Varying a nanobody against BlpT

The target is a bacterial BlpT fusion protein, with this sequence: MTDTDPIKRAHTLITDLNKAYQACKQASADDVRFQEQLNSILGFLAKAETVDNRFLIELEKFYQISSLLMGLSALDPDAPTRAAWRAYDRFHFDQVKTKLILNENQRAN

The starting binder is a nanobody, numbered sequentially along its chain: QLQLVESGGGLVQAGGSMRLSCAASRNIIDIVMGWHRQAPGKQRELVAKILNDLTYYADSVKGRFTISRDNTKNTVYLQMNSLKVEDTAVYYCAAHIPGSPEDYWGQGTQVTVSS

Predicted structure:
Amino acid sequence: MTDTDPIKRAHTLITDLNKAYQACKQASADDVRFQEQLNSILGFLAKAETVDNRFLIELEKFYQISSLLMGLSALDPDAPTRAAWRAYDRFHFDQVKTKLILNENQRAN
Amino acid sequence: QLQLVESGGGLVQAGGSMRLSCAASRNIIDIVMGWHRQAPGKQRELVAKILNDLTYYADSVKGRFTISRDNTKNTVYLQMNSLKVEDTAVYYCAAHIPGSPEDYWGQGTQVTVSS
Repeated sequence: MTDTDPIKRAHTLITDLNKAYQACKQASADDVRFQEQLNSILGFLAKAETVDNRFLIELEKFYQISSLLMGLSALDPDAPTRAAWRAYDRFHFDQVKTKLILNENQRAN
Repeated sequence: QLQLVESGGGLVQAGGSMRLSCAASRNIIDIVMGWHRQAPGKQRELVAKILNDLTYYADSVKGRFTISRDNTKNTVYLQMNSLKVEDTAVYYCAAHIPGSPEDYWGQGTQVTVSS
């Protein structure tokens, strides 16, 4: 709640998710794919400076692939990793999905 | 709230085909939709998932099952080909809505594959 910078908040949440995931990560193809997503988005966030359309789109790309892997138990993560994912999932809805919807509506007008 | 209603199950001979449907009470754009199954005495297991155009399949069904969607009907399908007796189970539709603390589950539909 105290950190309202979406870039910092996203970076923190995904860092926490990555840290938790290391404890339950296996060697499956899905694990490799998810680790690639984590590495890619963390690299982007390290260089991000503004909450612009590029920021929103990159987080949405990460979310869609990651939610396919994490949602409905494809990777079957442990409890700490599920909790970290749900925290990011909530942030993503609140700060990314809503802003993408608003931007689309503004362009339609 | 999201309500899911499965249909299309029944009895089929081994080697046969069957299509399951899952009608959602709201649009399914950007919702993770999936099929799970539970055979008697076994744990529920993931079968397939779809998010928009992205799909995922359990190894046991790859090449035989296809998940698809029709956004205009808010419906997800599971096309099951080359059915085996071990595919016998109750099949459940499931969904995850972004930001939701809970997943949603249908009531299930029975699939019975006879030899």

All structures and binding effects described here come from predictions, not measurements.

The first variant is N52H+G99N. The binder's N52, in CDR2, only grazes target Q64, while G99, in CDR3, makes backbone hydrogen bonds to target D89 and R90. The predicted verdict is neutral for binding, so the starting design remains the reference, the best design so far and the one on which each new variant is built. H52 rests against Q64, and N99 keeps the backbone bond to D89 but not R90. Gains and losses may offset each other, though neither mutation is tested alone.

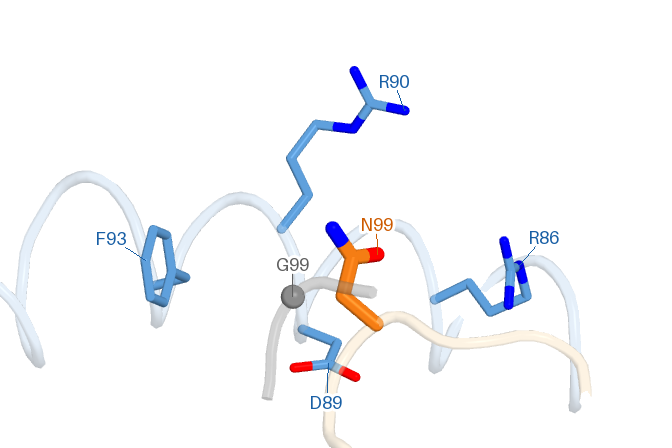
G99N, with the old residue in gray, the new one in orange and target R86, D89, R90 and F93 in blue. Here and below, any dashes link polar atoms that lie close in one sampled model; only those that persist from model to model count as bonds in the text.

I50L changes a CDR2 residue that just brushes target L68. If the binder takes on this mutation, its engagement with the target is expected to be preserved, and the reference stays. Leucine makes the same faint contact, which suggests that a swap of equal size matters little here.

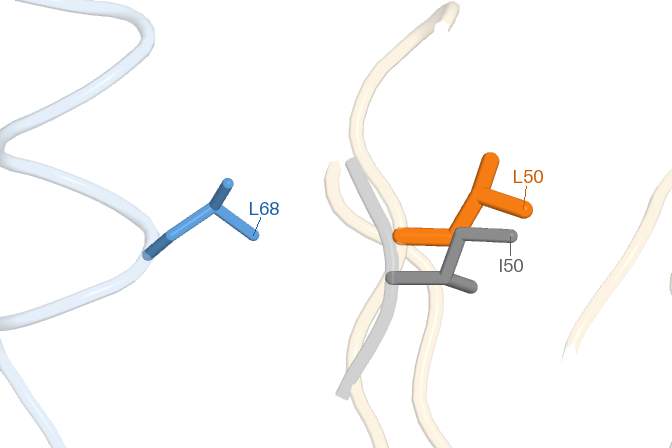
I50L beside target L68.

N52T returns to the asparagine that lightly touches target Q64. This variant is predicted to bind about as well as the reference and is not kept. The threonine forms a hydrogen bond to Q64, but such a bond may gain little when both partners could otherwise bond to water.

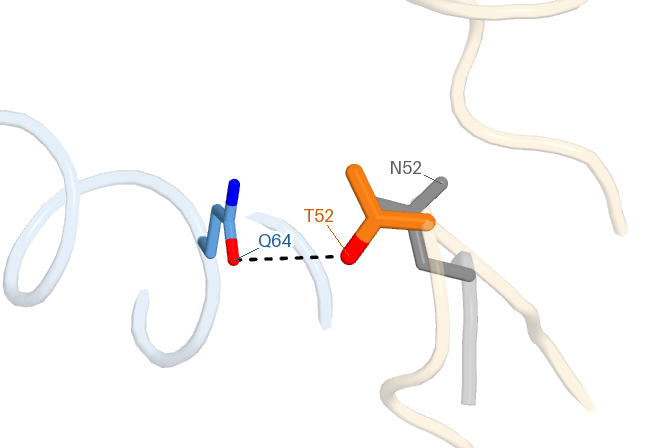
N52T beside target Q64.

L51F replaces a CDR2 leucine lying against target Q64 and L68. With the reference as the baseline, computed affinity stays about level, and leucine is retained. The phenylalanine keeps Q64 and reaches target Y63 and S67 but gives up L68, apparently trading one patch of the helix for another.

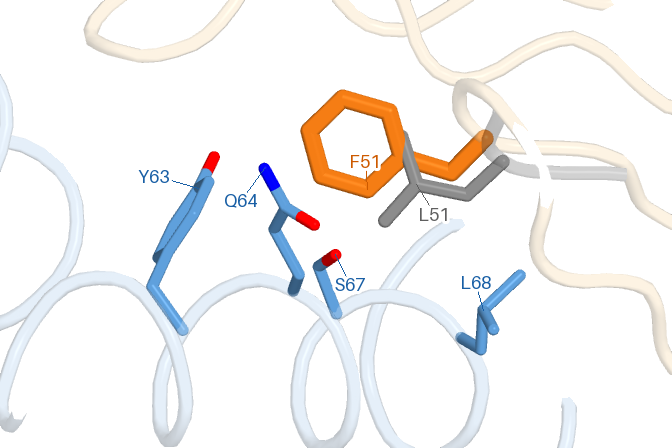
L51F with target Y63, Q64, S67 and L68.

P98L alters a CDR3 proline that contacts target Y63 and K97. Per the model, it boosts affinity greatly, and the variant becomes the reference. Leucine sits against Y63 and target S67. Elsewhere, binder N52 gains a hydrogen bond to target Q64, and binder H96 loses one to target D89. Leucine may fit the tyrosine ring better, and removing proline's backbone constraint may also let the loop settle more comfortably.

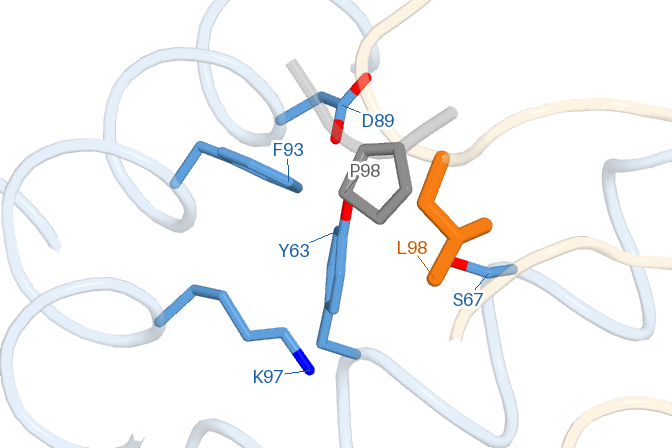
P98L among target Y63, S67, D89, F93 and K97.

D103S shortens a CDR3 aspartate that leans on L72, in a loop of the target. The computed verdict is destabilizing for binding, so D103 stays. Serine hardly reaches L72, suggesting that the aspartate, despite its charge, helps to enclose this leucine.

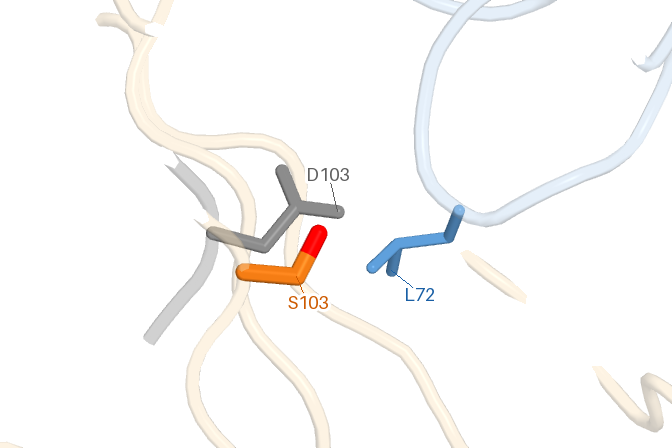
D103S beside target L72.

G99E adds an acidic side chain where the binder's backbone bonds to target D89. With this mutation, engagement is predicted to be impaired, and the reference is unchanged. The glutamate lands close to D89, where the two negative charges probably repel. The binder's framework residue H36 also loses both its packing against target L72 and its hydrogen bond to that residue's backbone.

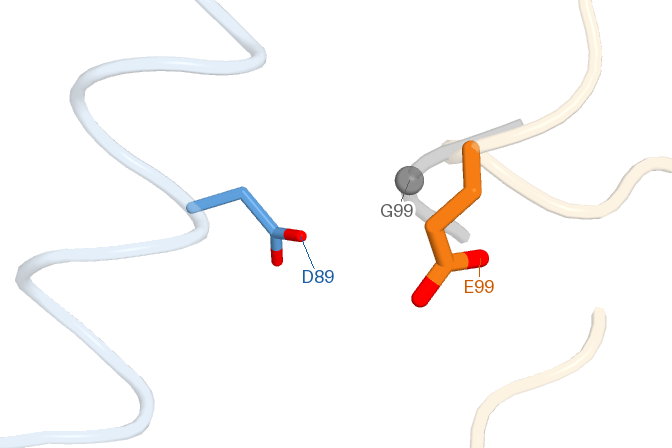
G99E near target D89, with the old binder laid onto the new pose.

A94R puts a long, charged side chain at the base of CDR3, in place of an alanine touching target L72. The variant is predicted to bind far worse and is dropped. No reliable bound arrangement emerges, so its contacts are unknown. A reasonable inference is that arginine cannot fit where alanine leaves room for the target's leucine.

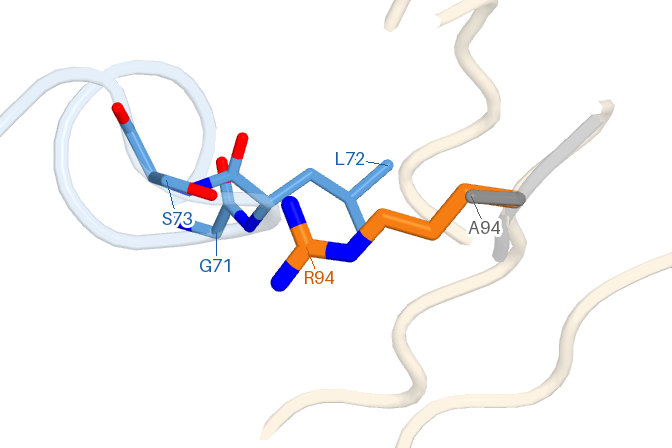
A94R laid onto the earlier design's pose, with target G71, L72 and S73.

G99V places a branched, nonpolar residue at the glycine whose backbone bonds to target D89. Relative to the reference, it lowers predicted affinity and is set aside. The D89 bond survives, but binder H36 again loses its hold on target L72, and binder L46 parts from target A74. Valine's branching close to the backbone may reshape CDR3 enough to disturb these framework contacts.

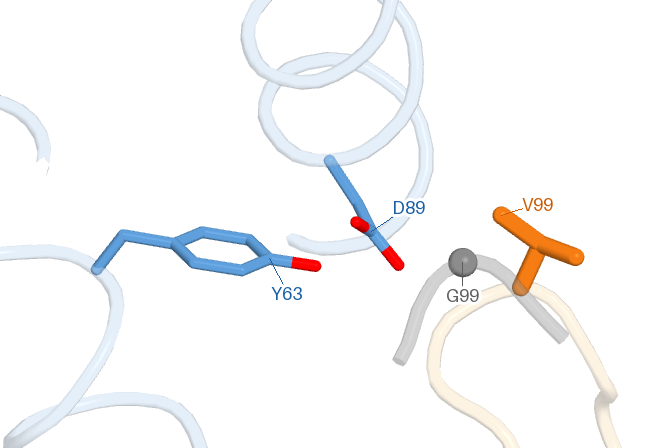
G99V with target Y63 and D89.

I50W+L51W puts neighboring tryptophans into CDR2. In the reference, I50 skims target L68, and L51 lies along target Q64, S67 and L68. Per the model, the pair lowers affinity sharply, and it is discarded. The binder cannot be placed with confidence. Excess bulk is a plausible cause, but this variant alone cannot divide the blame.

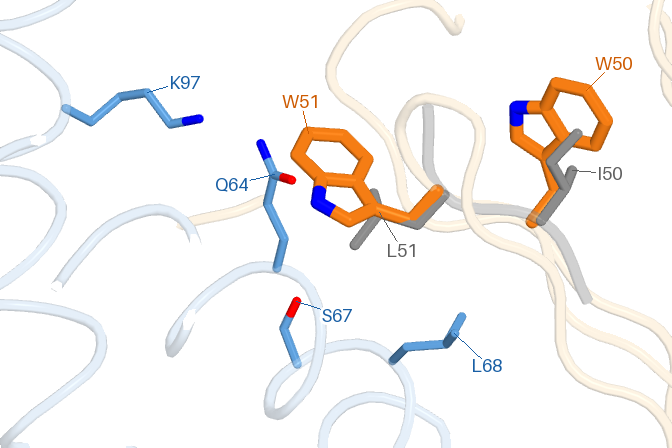
I50W+L51W with target Q64, S67, L68 and K97.

I50W now comes alone, at the isoleucine on the fringe of target L68. The modelled verdict is destabilizing for binding, though less so than for the pair, and I50 stays. Tryptophan still makes little contact with L68, while binder H36 loses its packing against target L72. Since leucine is tolerated here, size is the likely problem. The pair's steeper fall suggests that L51W adds harm, at least alongside W50.

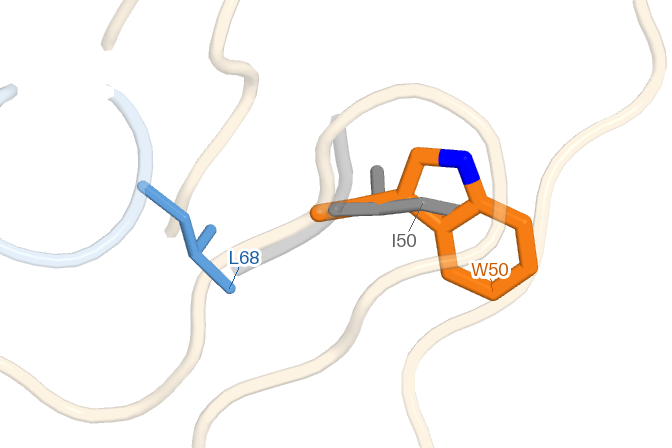
I50W beside target L68.

V32I adds one carbon to a CDR1 valine that touches target L68 and L72. If the binder takes it on, engagement is expected to be enhanced, and this variant, which also carries P98L, becomes the reference. Isoleucine keeps both leucine contacts and adds target G71, while binder K49 gains a hydrogen bond to the backbone of target S73. The extra carbon probably fills a small gap in a hydrophobic patch.

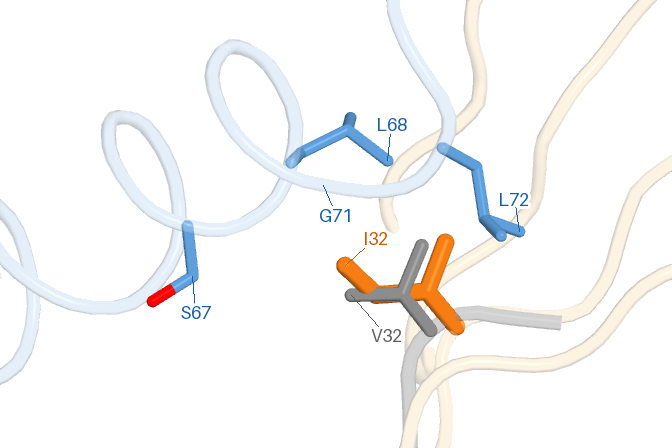
V32I among target S67, L68, G71 and L72.

L98F swaps the CDR3 leucine resting on target Y63 for an aromatic residue. The variant binds far worse in the prediction, so leucine stays. Phenylalanine leaves Y63 and lies against target D89, a charged and probably poor partner for a nonpolar ring. The recently gained contacts with target G71 and S73 also disappear. Shape seems to matter here as well as hydrophobicity.

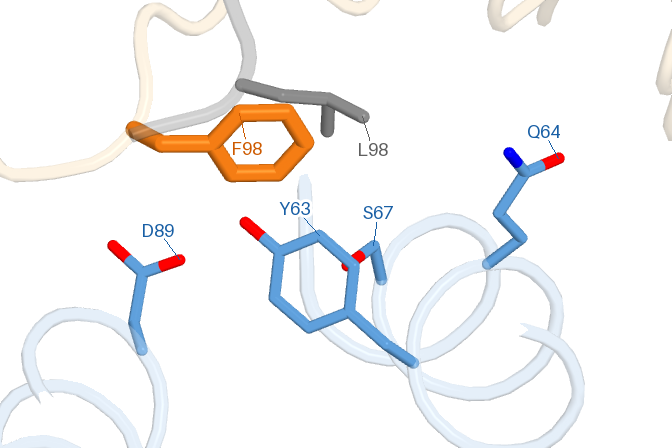
L98F with target Y63, Q64, S67 and D89.

L54S+G99Y changes two loops. In the current reference, L54 of CDR2 contacts target Q64 and I65, and the backbone of G99 bonds to target R86. Against that baseline, the pair lowers computed affinity and is not adopted. Serine only grazes target I65 and L68, whereas tyrosine spreads across target Y63, D89, H92, F93 and K97. Losing the leucine's packing may outweigh that gain, or the tyrosine may itself strain the fit. The two effects cannot be separated.

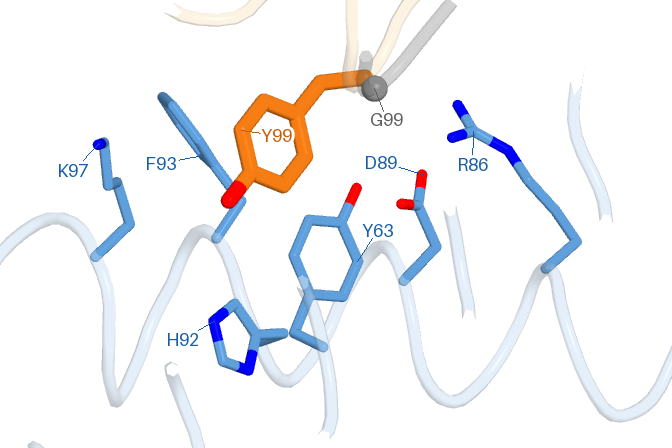
G99Y among target Y63, R86, D89, H92, F93 and K97.

D30K reverses the charge of a CDR1 aspartate that forms a salt bridge with target K97. Per the model, affinity falls steeply, and the aspartate is retained. Lysine brings a positive charge close to K97, probably turning attraction into repulsion. Binder H36 and K49 also lose their packing against target L72.

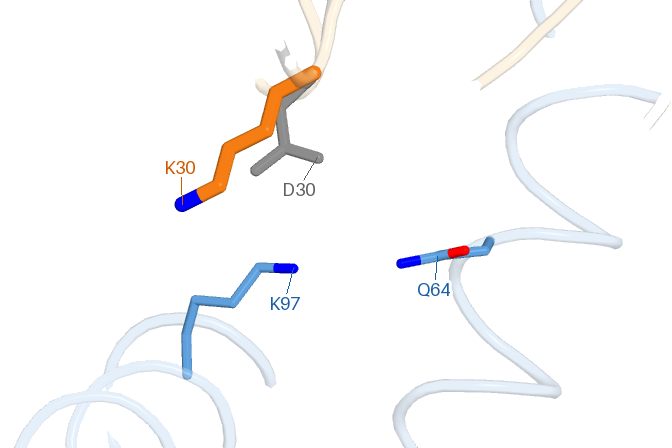
Binder mutation D30K with target Q64 and K97.

I32N puts a polar side chain of similar size where isoleucine meets target L68, G71 and L72. The predicted verdict is strongly destabilizing for binding, so I32 remains. Asparagine makes a hydrogen bond to the backbone of target S67 but gives up the nonpolar contacts. That appears to be a poor exchange on a surface lined with leucines.

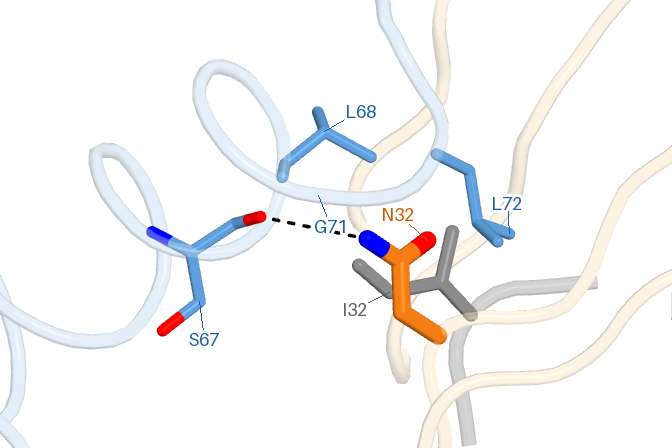
I32N among target S67, L68, G71 and L72.

L98P restores the original proline in place of the leucine on target Y63. With this reversion, engagement is expected to be severely impaired, and the reference holds. Proline still touches Y63, and binder H96 regains its hydrogen bond to target D89, but binder I32 loses target L68 and G71, and K49 loses its bond to target S73. This supports the idea that position 98 influences how the rest of the binder is seated.

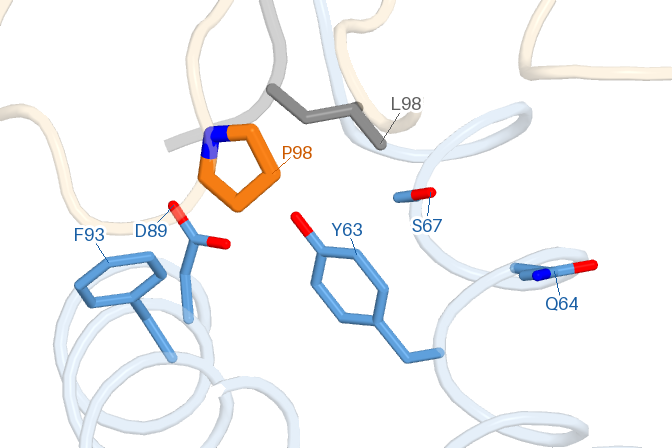
L98P with target Y63, Q64, S67, D89 and F93.

N52G removes the CDR2 side chain that now forms a hydrogen bond to target Q64. The variant is computed to bind about as well as the reference, which stays in place. Glycine has no lasting contact with the target. Together with the histidine and threonine results, this suggests that contact between position 52 and Q64 contributes little.

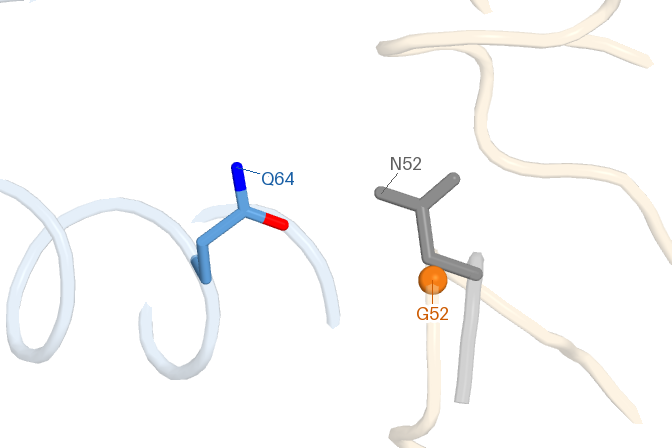
N52G beside target Q64.

G99H+P101I changes two CDR3 residues near target R86, to which G99 makes a backbone hydrogen bond and with which P101 has only a glancing contact. Per the model, the pair boosts affinity, and it becomes the reference. H99 nestles against target Y63, D89 and F93. It forms hydrogen bonds to Y63 through both its backbone and its side chain, and to both the side chain and the backbone of D89. I101 remains at the edge of R86. Histidine's compact, polar ring seems well suited to this mixed aromatic and acidic patch, but replacing the proline could also help the loop, so neither mutation can take sole credit.

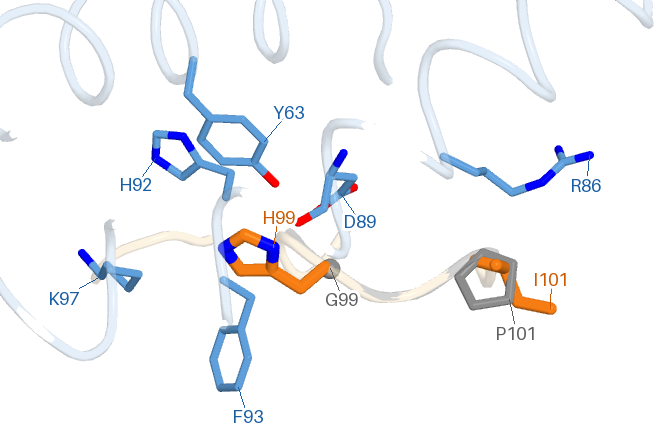
G99H+P101I with target Y63, R86, D89, H92, F93 and K97.

The best design overall carries V32I+P98L+G99H+P101I. It is predicted to bind far better than the starting nanobody, and its interface is modelled with confidence.

Its sequence is: QLQLVESGGGLVQAGGSMRLSCAASRNIIDIIMGWHRQAPGKQRELVAKILNDLTYYADSVKGRFTISRDNTKNTVYLQMNSLKVEDTAVYYCAAHILHSIEDYWGQGTQVTVSS

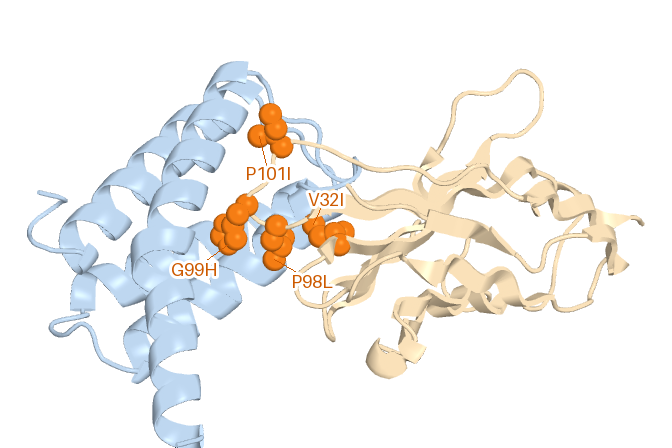
The whole final complex, with the target in pale blue, the binder in pale orange and the side chains that differ from the start as orange spheres.

Against this target, the predictions favor a binder that closely surrounds target L72 and covers nearby L68. Binder I32, H36, K49, A94, H96 and D103 all meet L72, and H36 and K49 also form hydrogen bonds to the target's backbone there. Position 32 does best with a nonpolar side chain, isoleucine ahead of valine, while 94 appears to need a small one and 103 prefers aspartate to the shorter serine. Around this center, binder L51 and L54 cover the helix at target Q64, and binder L46 and Y56 reach target A74, with Y56 also bonding to the target's own D30.

The predictions also favor an acidic residue at binder position 30 facing target K97, and leucine at 98 against target Y63. Histidine at 99, tested only together with isoleucine at 101, extends the interface over target D89 and F93. Position 52 tolerates every replacement tried, and moderate nonpolar swaps at 50 and 51 make little difference.

The choices to avoid in the binder are lysine at 30, asparagine at 32, tryptophan at 50, arginine at 94, proline or phenylalanine at 98, and glutamate or valine at 99. In general, the predictions favor snug nonpolar packing and complementary charges, and they do not reward a new hydrogen bond that comes at the expense of the fit around target L68 and L72.